Substitutions in an antibody Fv modelled against a penicillinase repressor

The target is a penicillinase repressor from the Terrabacteria group, possibly just one domain of it: MNYTHGSLENHIMNVVWALEEDNQDVNICVNTVLEKMNGNGSTRAYTTVKTVMDRLVNKELLTRYKIGKKFCYKSTSSRMQMGKLAIQKLASQYFRNDLGSLAKTVEKEFNQTL

The starting Fv is: VH: QVQLVQSGAEVKKPGSSVKVSCKASGGFFSDYAISWVRQAPGQGLEWMGSIFPVDGTPNYAQKFQGRVTITADESTSTAYMELSSLRSEDTAVYYCARSLLGAMDHWGQGTLVTVSS VL: DIQMTQSPSSVSASVGDRVTITCRASQGILSFLNWYQQKPGKAPKLLIYAAKKLQSGVPSRFSGSGSGTDFTLTISSLQPEDFATYYCQQPYSGSTFGQGTKVEIK

In silico complex, binder last:
Amino acid sequence: MNYTHGSLENHIMNVVWALEEDNQDVNICVNTVLEKMNGNGSTRAYTTVKTVMDRLVNKELLTRYKIGKKFCYKSTSSRMQMGKLAIQKLASQYFRNDLGSLAKTVEKEFNQTL
Amino acid sequence: QVQLVQSGAEVKKPGSSVKVSCKASGGFFSDYAISWVRQAPGQGLEWMGSIFPVDGTPNYAQKFQGRVTITADESTSTAYMELSSLRSEDTAVYYCARSLLGAMDHWGQGTLVTVSS
Amino acid sequence: DIQMTQSPSSVSASVGDRVTITCRASQGILSFLNWYQQKPGKAPKLLIYAAKKLQSGVPSRFSGSGSGTDFTLTISSLQPEDFATYYCQQPYSGSTFGQGTKVEIK
Repeated sequence: MNYTHGSLENHIMNVVWALEEDNQDVNICVNTVLEKMNGNGSTRAYTTVKTVMDRLVNKELLTRYKIGKKFCYKSTSSRMQMGKLAIQKLASQYFRNDLGSLAKTVEKEFNQTL
Repeated sequence: QVQLVQSGAEVKKPGSSVKVSCKASGGFFSDYAISWVRQAPGQGLEWMGSIFPVDGTPNYAQKFQGRVTITADESTSTAYMELSSLRSEDTAVYYCARSLLGAMDHWGQGTLVTVSS
Repeated sequence: DIQMTQSPSSVSASVGDRVTITCRASQGILSFLNWYQQKPGKAPKLLIYAAKKLQSGVPSRFSGSGSGTDFTLTISSLQPEDFATYYCQQPYSGSTFGQGTKVEIK
């Protein structure tokens, strides 16, 4: 299920998407992701991030390729595409596949502030 | 590539039922809705219903409520549409399509169902 | 059910012409409006989704506009391969197709 990603898996995917949105031709390796994630260097180990990125490859959320001796990664679907899949799932789960009801619910929550 | 392959053409007598299959390959079957659309000869497109395979909950057009049953088998990546109490006006090409937020971006080849006495 | 009314029912035009097809919804549907092209003997093909967004692989001469209840498909310079029937479709509540507009090349 799209909503069963671990919190670290989701954080890594958002880092990958952000890097790709900044530069379509970027080569993303484990260190690239690690540097983007760290607010203080001591939070995540290289081996932990690599293990999770390789798991995301097995889940087909990333693809892996080589440049020289290091592995690089690319997302299989954009943030926007994955967001659309998640919206469709919410519509199925809570809105009887009625996209209009989902849209009205979101609109109602923000039109009643203040 | 995403492909939707439908079962073959059928000739049916009035009052009987037909069950059309739609097998998906090359994509995330469980993450997309499967919609069923029919087209009578010389006529426009008519939505019959759809299903989101992961939760198995179908949504039917009011016109077909009570006569149509849409199901999905996630293990075989196959959706089914069964139409009962067939009449001559049910003669049509039946399409399945993969949809995301209601946009049908990949279509099966169509299945001709002919209802004749 | 939300009714979708297309006009015109048919249009005859020359290569290079601008062709405009309209679709009106019986109630507001935000931008939940898709356009399809269908050639004889073939399954429909998605052209435009979310009223204005061009599907991958669709020529840029196709464009969509509108929101709410009134929507338009425009072919800026008609080509011979654009002979087809065009359908609008709302996925806002259930789904409903318009009746279709047949485009014929003179």

Antibody residues are labelled VH or VL and numbered sequentially along each chain, and unlabelled residues belong to the target. The site centres on a helical stretch from Q81 to S92, which faces the VH loops, while VL meets L99, G100 and A103. Every structure and every effect on binding here comes from computation, not experiment. Each mutant is compared with the template, meaning the best design so far.

The first mutant combines VH D31S, L100F and L101I. VH D31 makes a backbone hydrogen bond to Q88, VH L100 lies against K84, L85 and Q88, and VH L101 sits among K84, I87, Q88 and L99. Predicted affinity falls relative to the template. No reliable bound structure emerges, so the loss can't be traced to any one substitution.

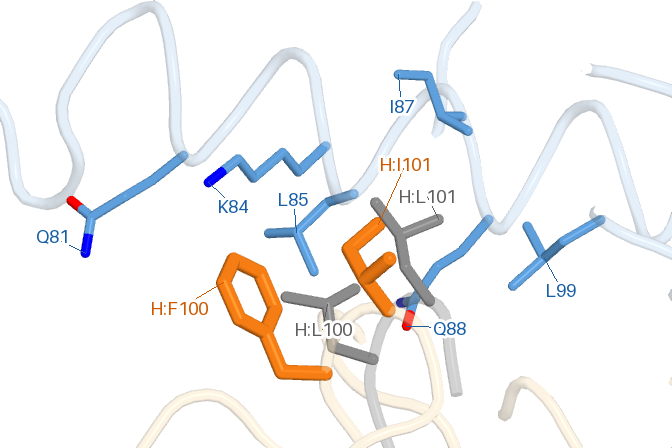
VH L101I and L100F near K84, L85, I87 and Q88, with old side chains gray, new ones orange and target residues blue. These views use one predicted model apiece and draw its polar contacts as dashes; the discussion ignores those that don't recur across predictions.

VL L30R replaces a CDR-L1 leucine that only grazes A103. This variant is predicted to bind better, and it becomes the template. The arginine rests against E107 and forms a salt bridge with it, probably turning an underused position into a useful charge pair.

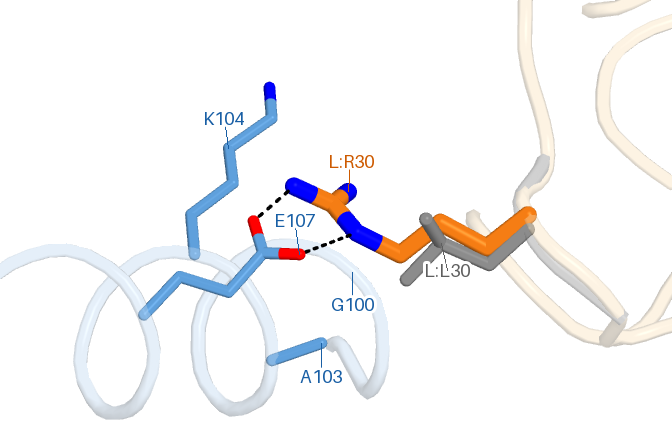
VL L30R with A103, K104 and E107.

Next come VH G27N, D31L and F52L. VH G27 has no lasting contact, VH D31 hydrogen bonds with M1 and Q88, and VH F52 covers K89 and S92. Swapping these in should make a stronger binder, and all three are carried forward. VH N27 brushes E60, VH L31 packs on L85 while keeping the backbone bond to Q88, and VH L52 lies on Q88 and K89. Elsewhere, VH F28 gains L61, VH N59 reaches N97, and VL Y92 adds a backbone bond to L99. Better cover for the hydrophobic L85 may help, but the credit belongs to the set.

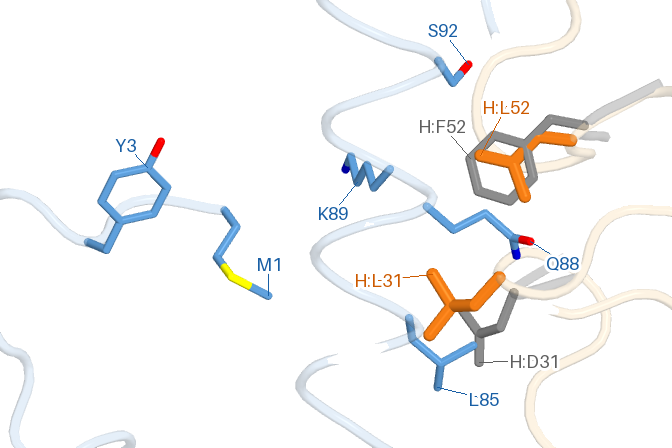
VH F52L and D31L with L85, Q88, K89 and S92.

VH F28H, S99E and L100W alter residues that respectively lie on E60 and L61, skim Q88, and pack on K84 and L85. With these engineered in, the target is expected to find the Fv a far looser partner. The model cannot place the antibody with confidence. Extra bulk or charge in CDR-H3 could be responsible, but so could the histidine.

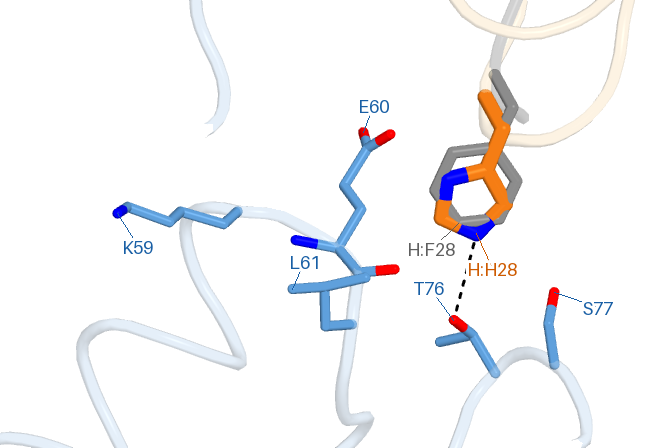
VH F28H with E60, L61 and T76.

The template is changed by VH L100I alone, at the leucine touching K84 and L85. The prediction is essentially no net effect, and the leucine stays. Isoleucine meets the same residues, which suggests the precise branching matters little here.

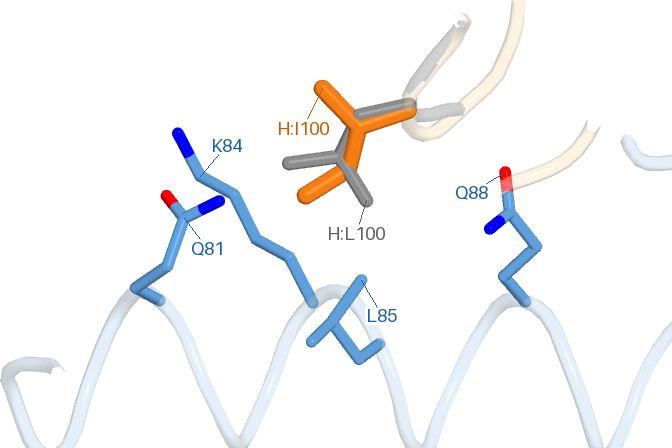
VH L100I with Q81, K84 and L85.

VL R30K exchanges the arginine paired with E107. Computed affinity stays about level, so the template keeps arginine. Lysine preserves the salt bridge and leans on A103, so a positive charge within reach of E107 seems to be what counts.

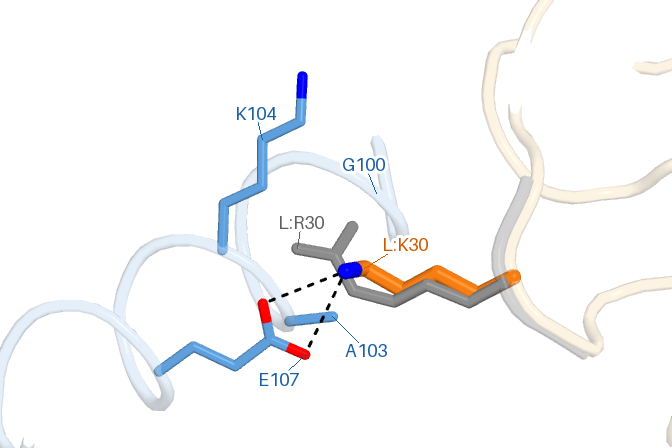
VL R30K with A103 and E107.

VH S99N enlarges a serine that only just reaches Q88. The variant is predicted to bind about as well and is not adopted. Asparagine remains marginal to Q88. The VH N59 contact with N97 and the VL Y92 bond to L99 disappear, apparently at little cost.

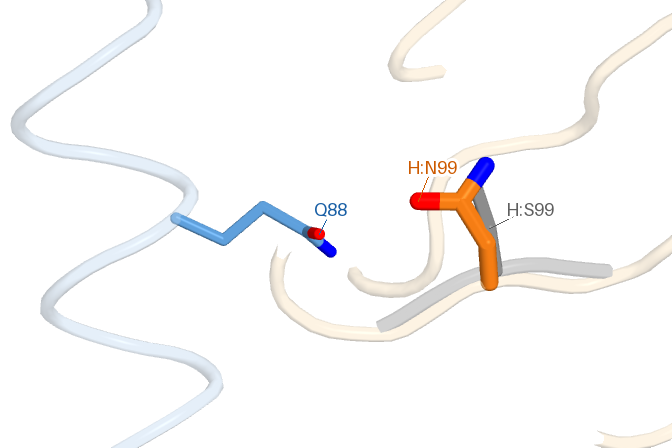
VH S99N beside Q88.

VL F32R replaces the ring lying over L99 and A103. Swapping it in is expected to leave a weaker binder. The arginine hardly meets L99 and loses A103, presumably because a flexible, charged side chain covers this hydrophobic patch poorly.

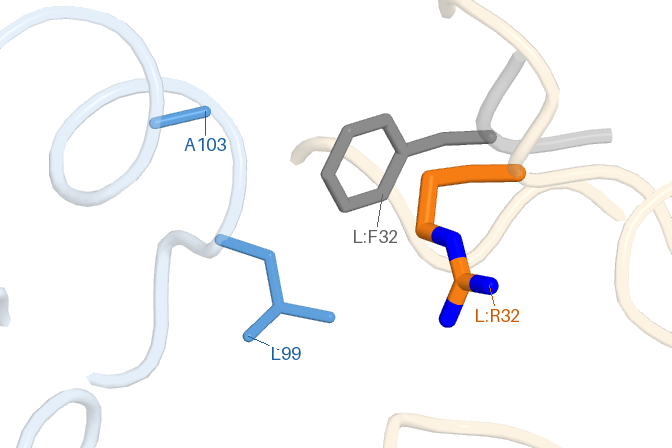
VL F32R with L99 and A103.

VH D55I and L100Q change the aspartate hydrogen bonded to S92 and the leucine on K84 and L85. The target should find this a much looser partner, going by the model, which yields no dependable pose. Isoleucine cannot make a side-chain hydrogen bond and glutamine is less hydrophobic than leucine, but their effects can't be separated.

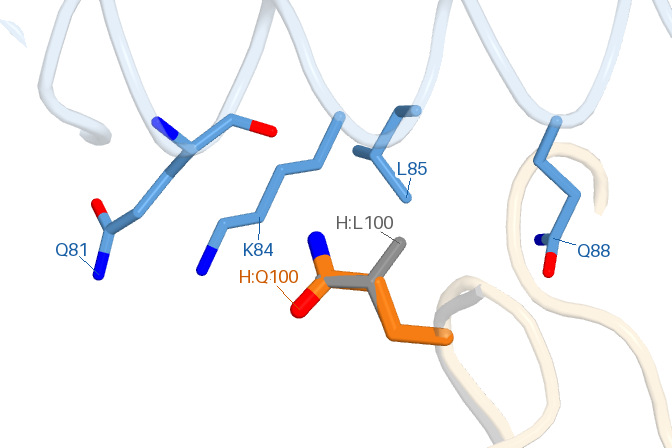
VH L100Q with Q81, K84, L85 and Q88.

The single substitution VH L101E affects the leucine nestled among K84, I87, Q88 and L99, whose backbone also bonds to Q88. What follows in the prediction is severe impairment. There is no trustworthy structure to inspect, but burying a carboxylate against I87 and L99 is probably too costly, even with K84 nearby.

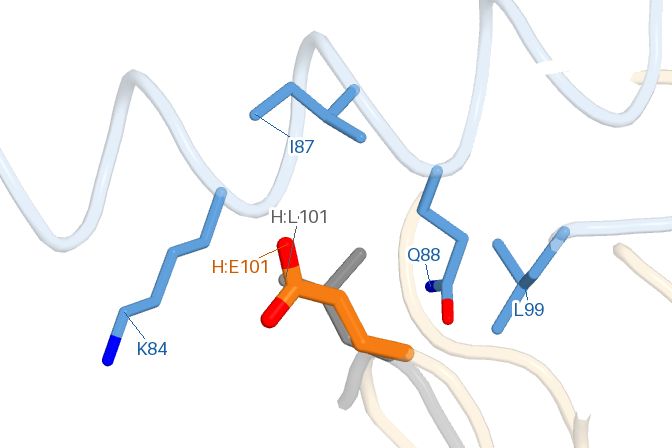
VH L101E with K84, I87, Q88 and L99.

VL Y49F removes the hydroxyl from a framework tyrosine at the fringe of K84. Predicted affinity holds roughly steady, and the template is unchanged. Phenylalanine makes the same faint contact, so the hydroxyl appears dispensable.

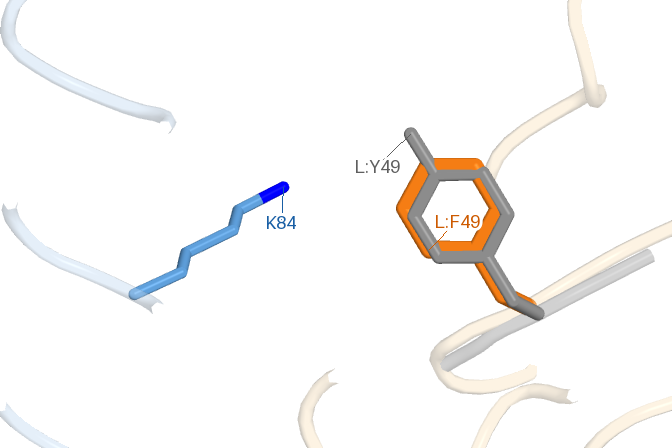
VL Y49F beside K84.

VH F28L and L100T shrink the residues lying on E60 and L61 and on K84 and L85, respectively. The pair is predicted to bind better and goes into the template. VH L28 keeps its neighbours, reaches M82 and makes a backbone hydrogen bond to E60, against which VH N27 now settles. VH T100 gives up L85 but keeps K84 and hydrogen bonds to Q81. A closer CDR-H1 fit and the new CDR-H3 bond are both plausible contributors, and neither substitution is tested alone.

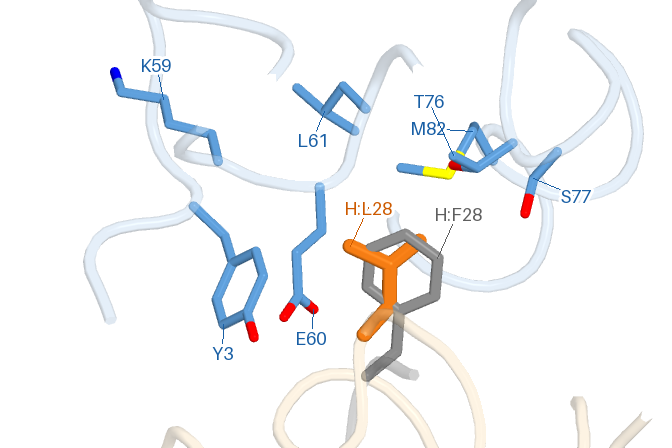
VH F28L with E60, L61 and M82.

VH L101Y and VL F32L change the leucine among K84, I87, Q88 and L99 and the phenylalanine over L99 and A103. Together they should leave a far weaker binder, by the calculation. The tyrosine keeps most of the old contacts but stops packing on Q88, and the leucine loses A103. These modest changes don't fully explain so large a drop, though a poorer fit around L99 is possible.

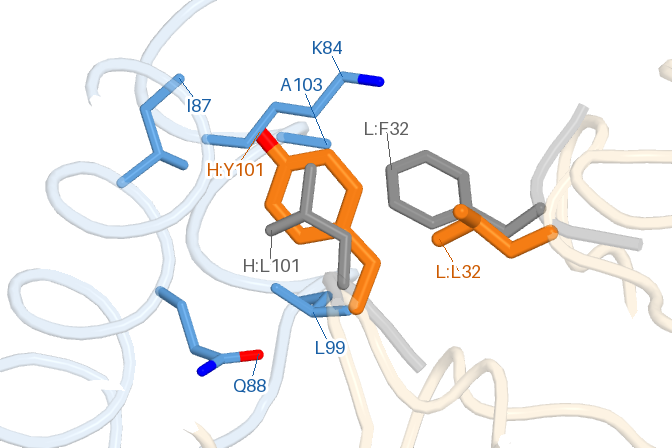
VH L101Y and VL F32L with I87, Q88, L99 and A103.

VH P58T replaces a CDR-H2 proline that has no consistent contact with the target. The target is predicted to find this a more or less unchanged partner, and proline stays. The threonine grazes N97, and VH T57 gains a hydrogen bond to S92. Evidently an added contact need not improve the overall prediction.

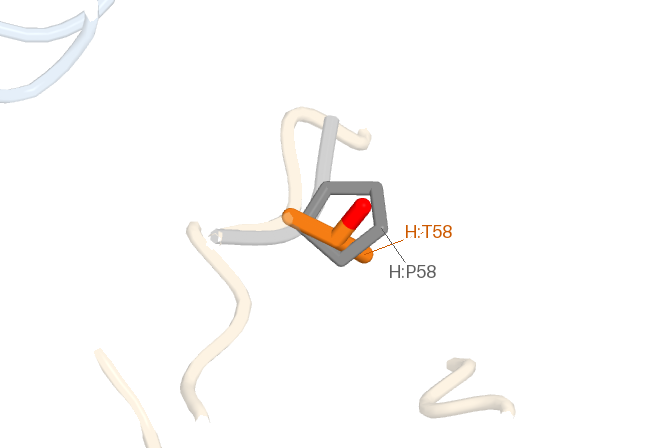
VH P58T, with no target residue close enough to be drawn.

The template is next changed by VH N27Y and Y32M. VH N27 rests on E60 and T76, while VH Y32 hydrogen bonds to Q81 and packs on L85. The modelled result is a major impairment. The new tyrosine finds no stable contact, and methionine keeps L85 but loses Q81. The hydrogen bonds from VH L28 to E60, VH L31 to Q88 and VH T100 to Q81 also vanish, suggesting that CDR-H1 and its neighbours sit less well.

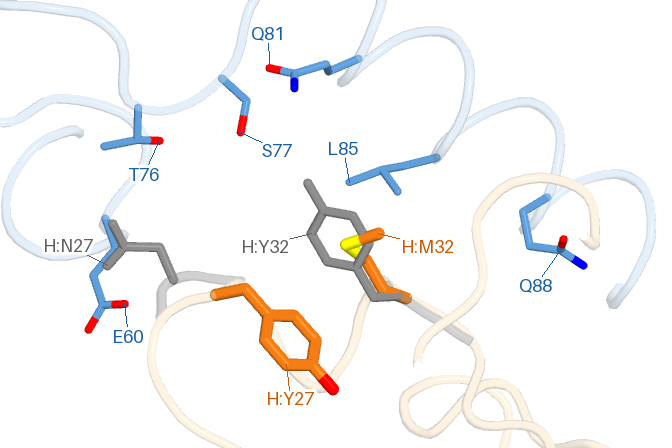
VH Y32M and N27Y with E60, T76, Q81 and L85.

VH L28P, VH L52I and VL Y49R come together. VH L28 engages E60, L61 and M82, VH L52 lies on K89, and VL Y49 skims K84. Predicted affinity falls sharply. Proline, which has no backbone NH, loses the bond to E60 and nearly all the packing. Isoleucine shifts to Q88, and arginine puts a positive charge beside K84. VH Y32 gains a bond to S77 and VH D55 touches K89, but VH L31 loses its bond to Q88 and VH V54 leaves K89. Both the proline and charge repulsion are reasonable suspects.

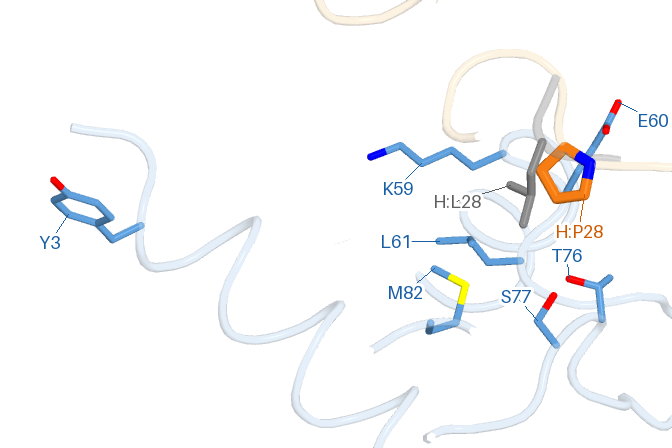
VH L28P with E60, L61 and M82.

VH Y32A and VL Y92E replace the tyrosine on Q81 and L85 and the one whose backbone bonds to L99 and G100. This variant is predicted to bind far worse. The glutamate keeps those backbone bonds and the packing on G100. The alanine loses Q81 and only brushes L85 and Q88, while VH N27 comes off E60 and VH L28 off M82. That points toward VH Y32A, although a cost from the glutamate can't be excluded.

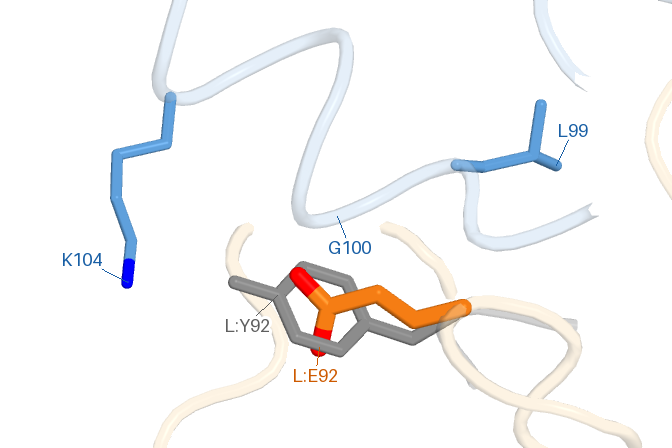
VL Y92E with L99, G100 and K104.

The best design therefore carries VH G27N, F28L, D31L, F52L and L100T plus VL L30R. It is predicted to bind far better than the starting Fv, with moderate confidence in the modelled interface.

Its sequence is: VH: QVQLVQSGAEVKKPGSSVKVSCKASGNLFSLYAISWVRQAPGQGLEWMGSILPVDGTPNYAQKFQGRVTITADESTSTAYMELSSLRSEDTAVYYCARSTLGAMDHWGQGTLVTVSS VL: DIQMTQSPSSVSASVGDRVTITCRASQGIRSFLNWYQQKPGKAPKLLIYAAKKLQSGVPSRFSGSGSGTDFTLTISSLQPEDFATYYCQQPYSGSTFGQGTKVEIK

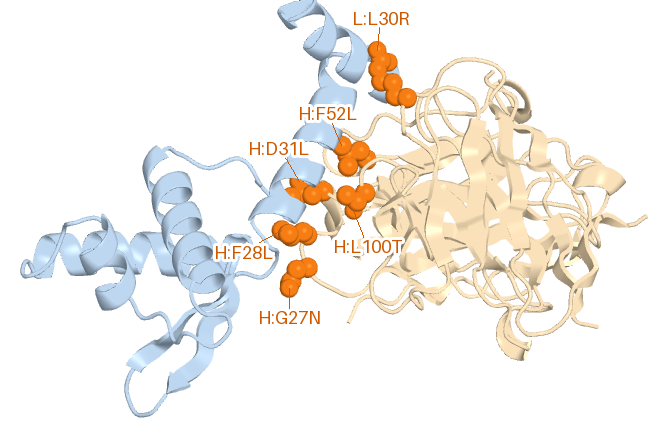
The final complex, with the target pale blue, the Fv pale orange and side chains that differ from the start as orange spheres.

For this target, the predictions favor a hydrophobic core with polar contacts around it. The clearest preferences, each from a single substitution, are leucine over glutamate at VH 101 against I87 and L99, phenylalanine over arginine at VL 32 over L99 and A103, and a positive side chain at VL 30 for E107.

Evidence from combined substitutions favors VH Y32 for both Q81 and L85, with asparagine at VH 27 and leucines at VH 28, 31 and 52. VH 100 accommodates leucine or isoleucine, and the best design uses threonine there to bond with Q81. That design also retains VH D55 for S92 and the VL Y92 backbone bonds to L99 and G100. VH 58, VH 99 and VL 49 tolerate modest changes without predicted gain.

The main thing to avoid is charge on the hydrophobic patch around L99. Less certainly, the predictions also disfavor large aromatics at VH 100 or 101, glutamine at VH 100, proline at VH 28, loss of the VH 32 tyrosine, and a positive charge facing K84.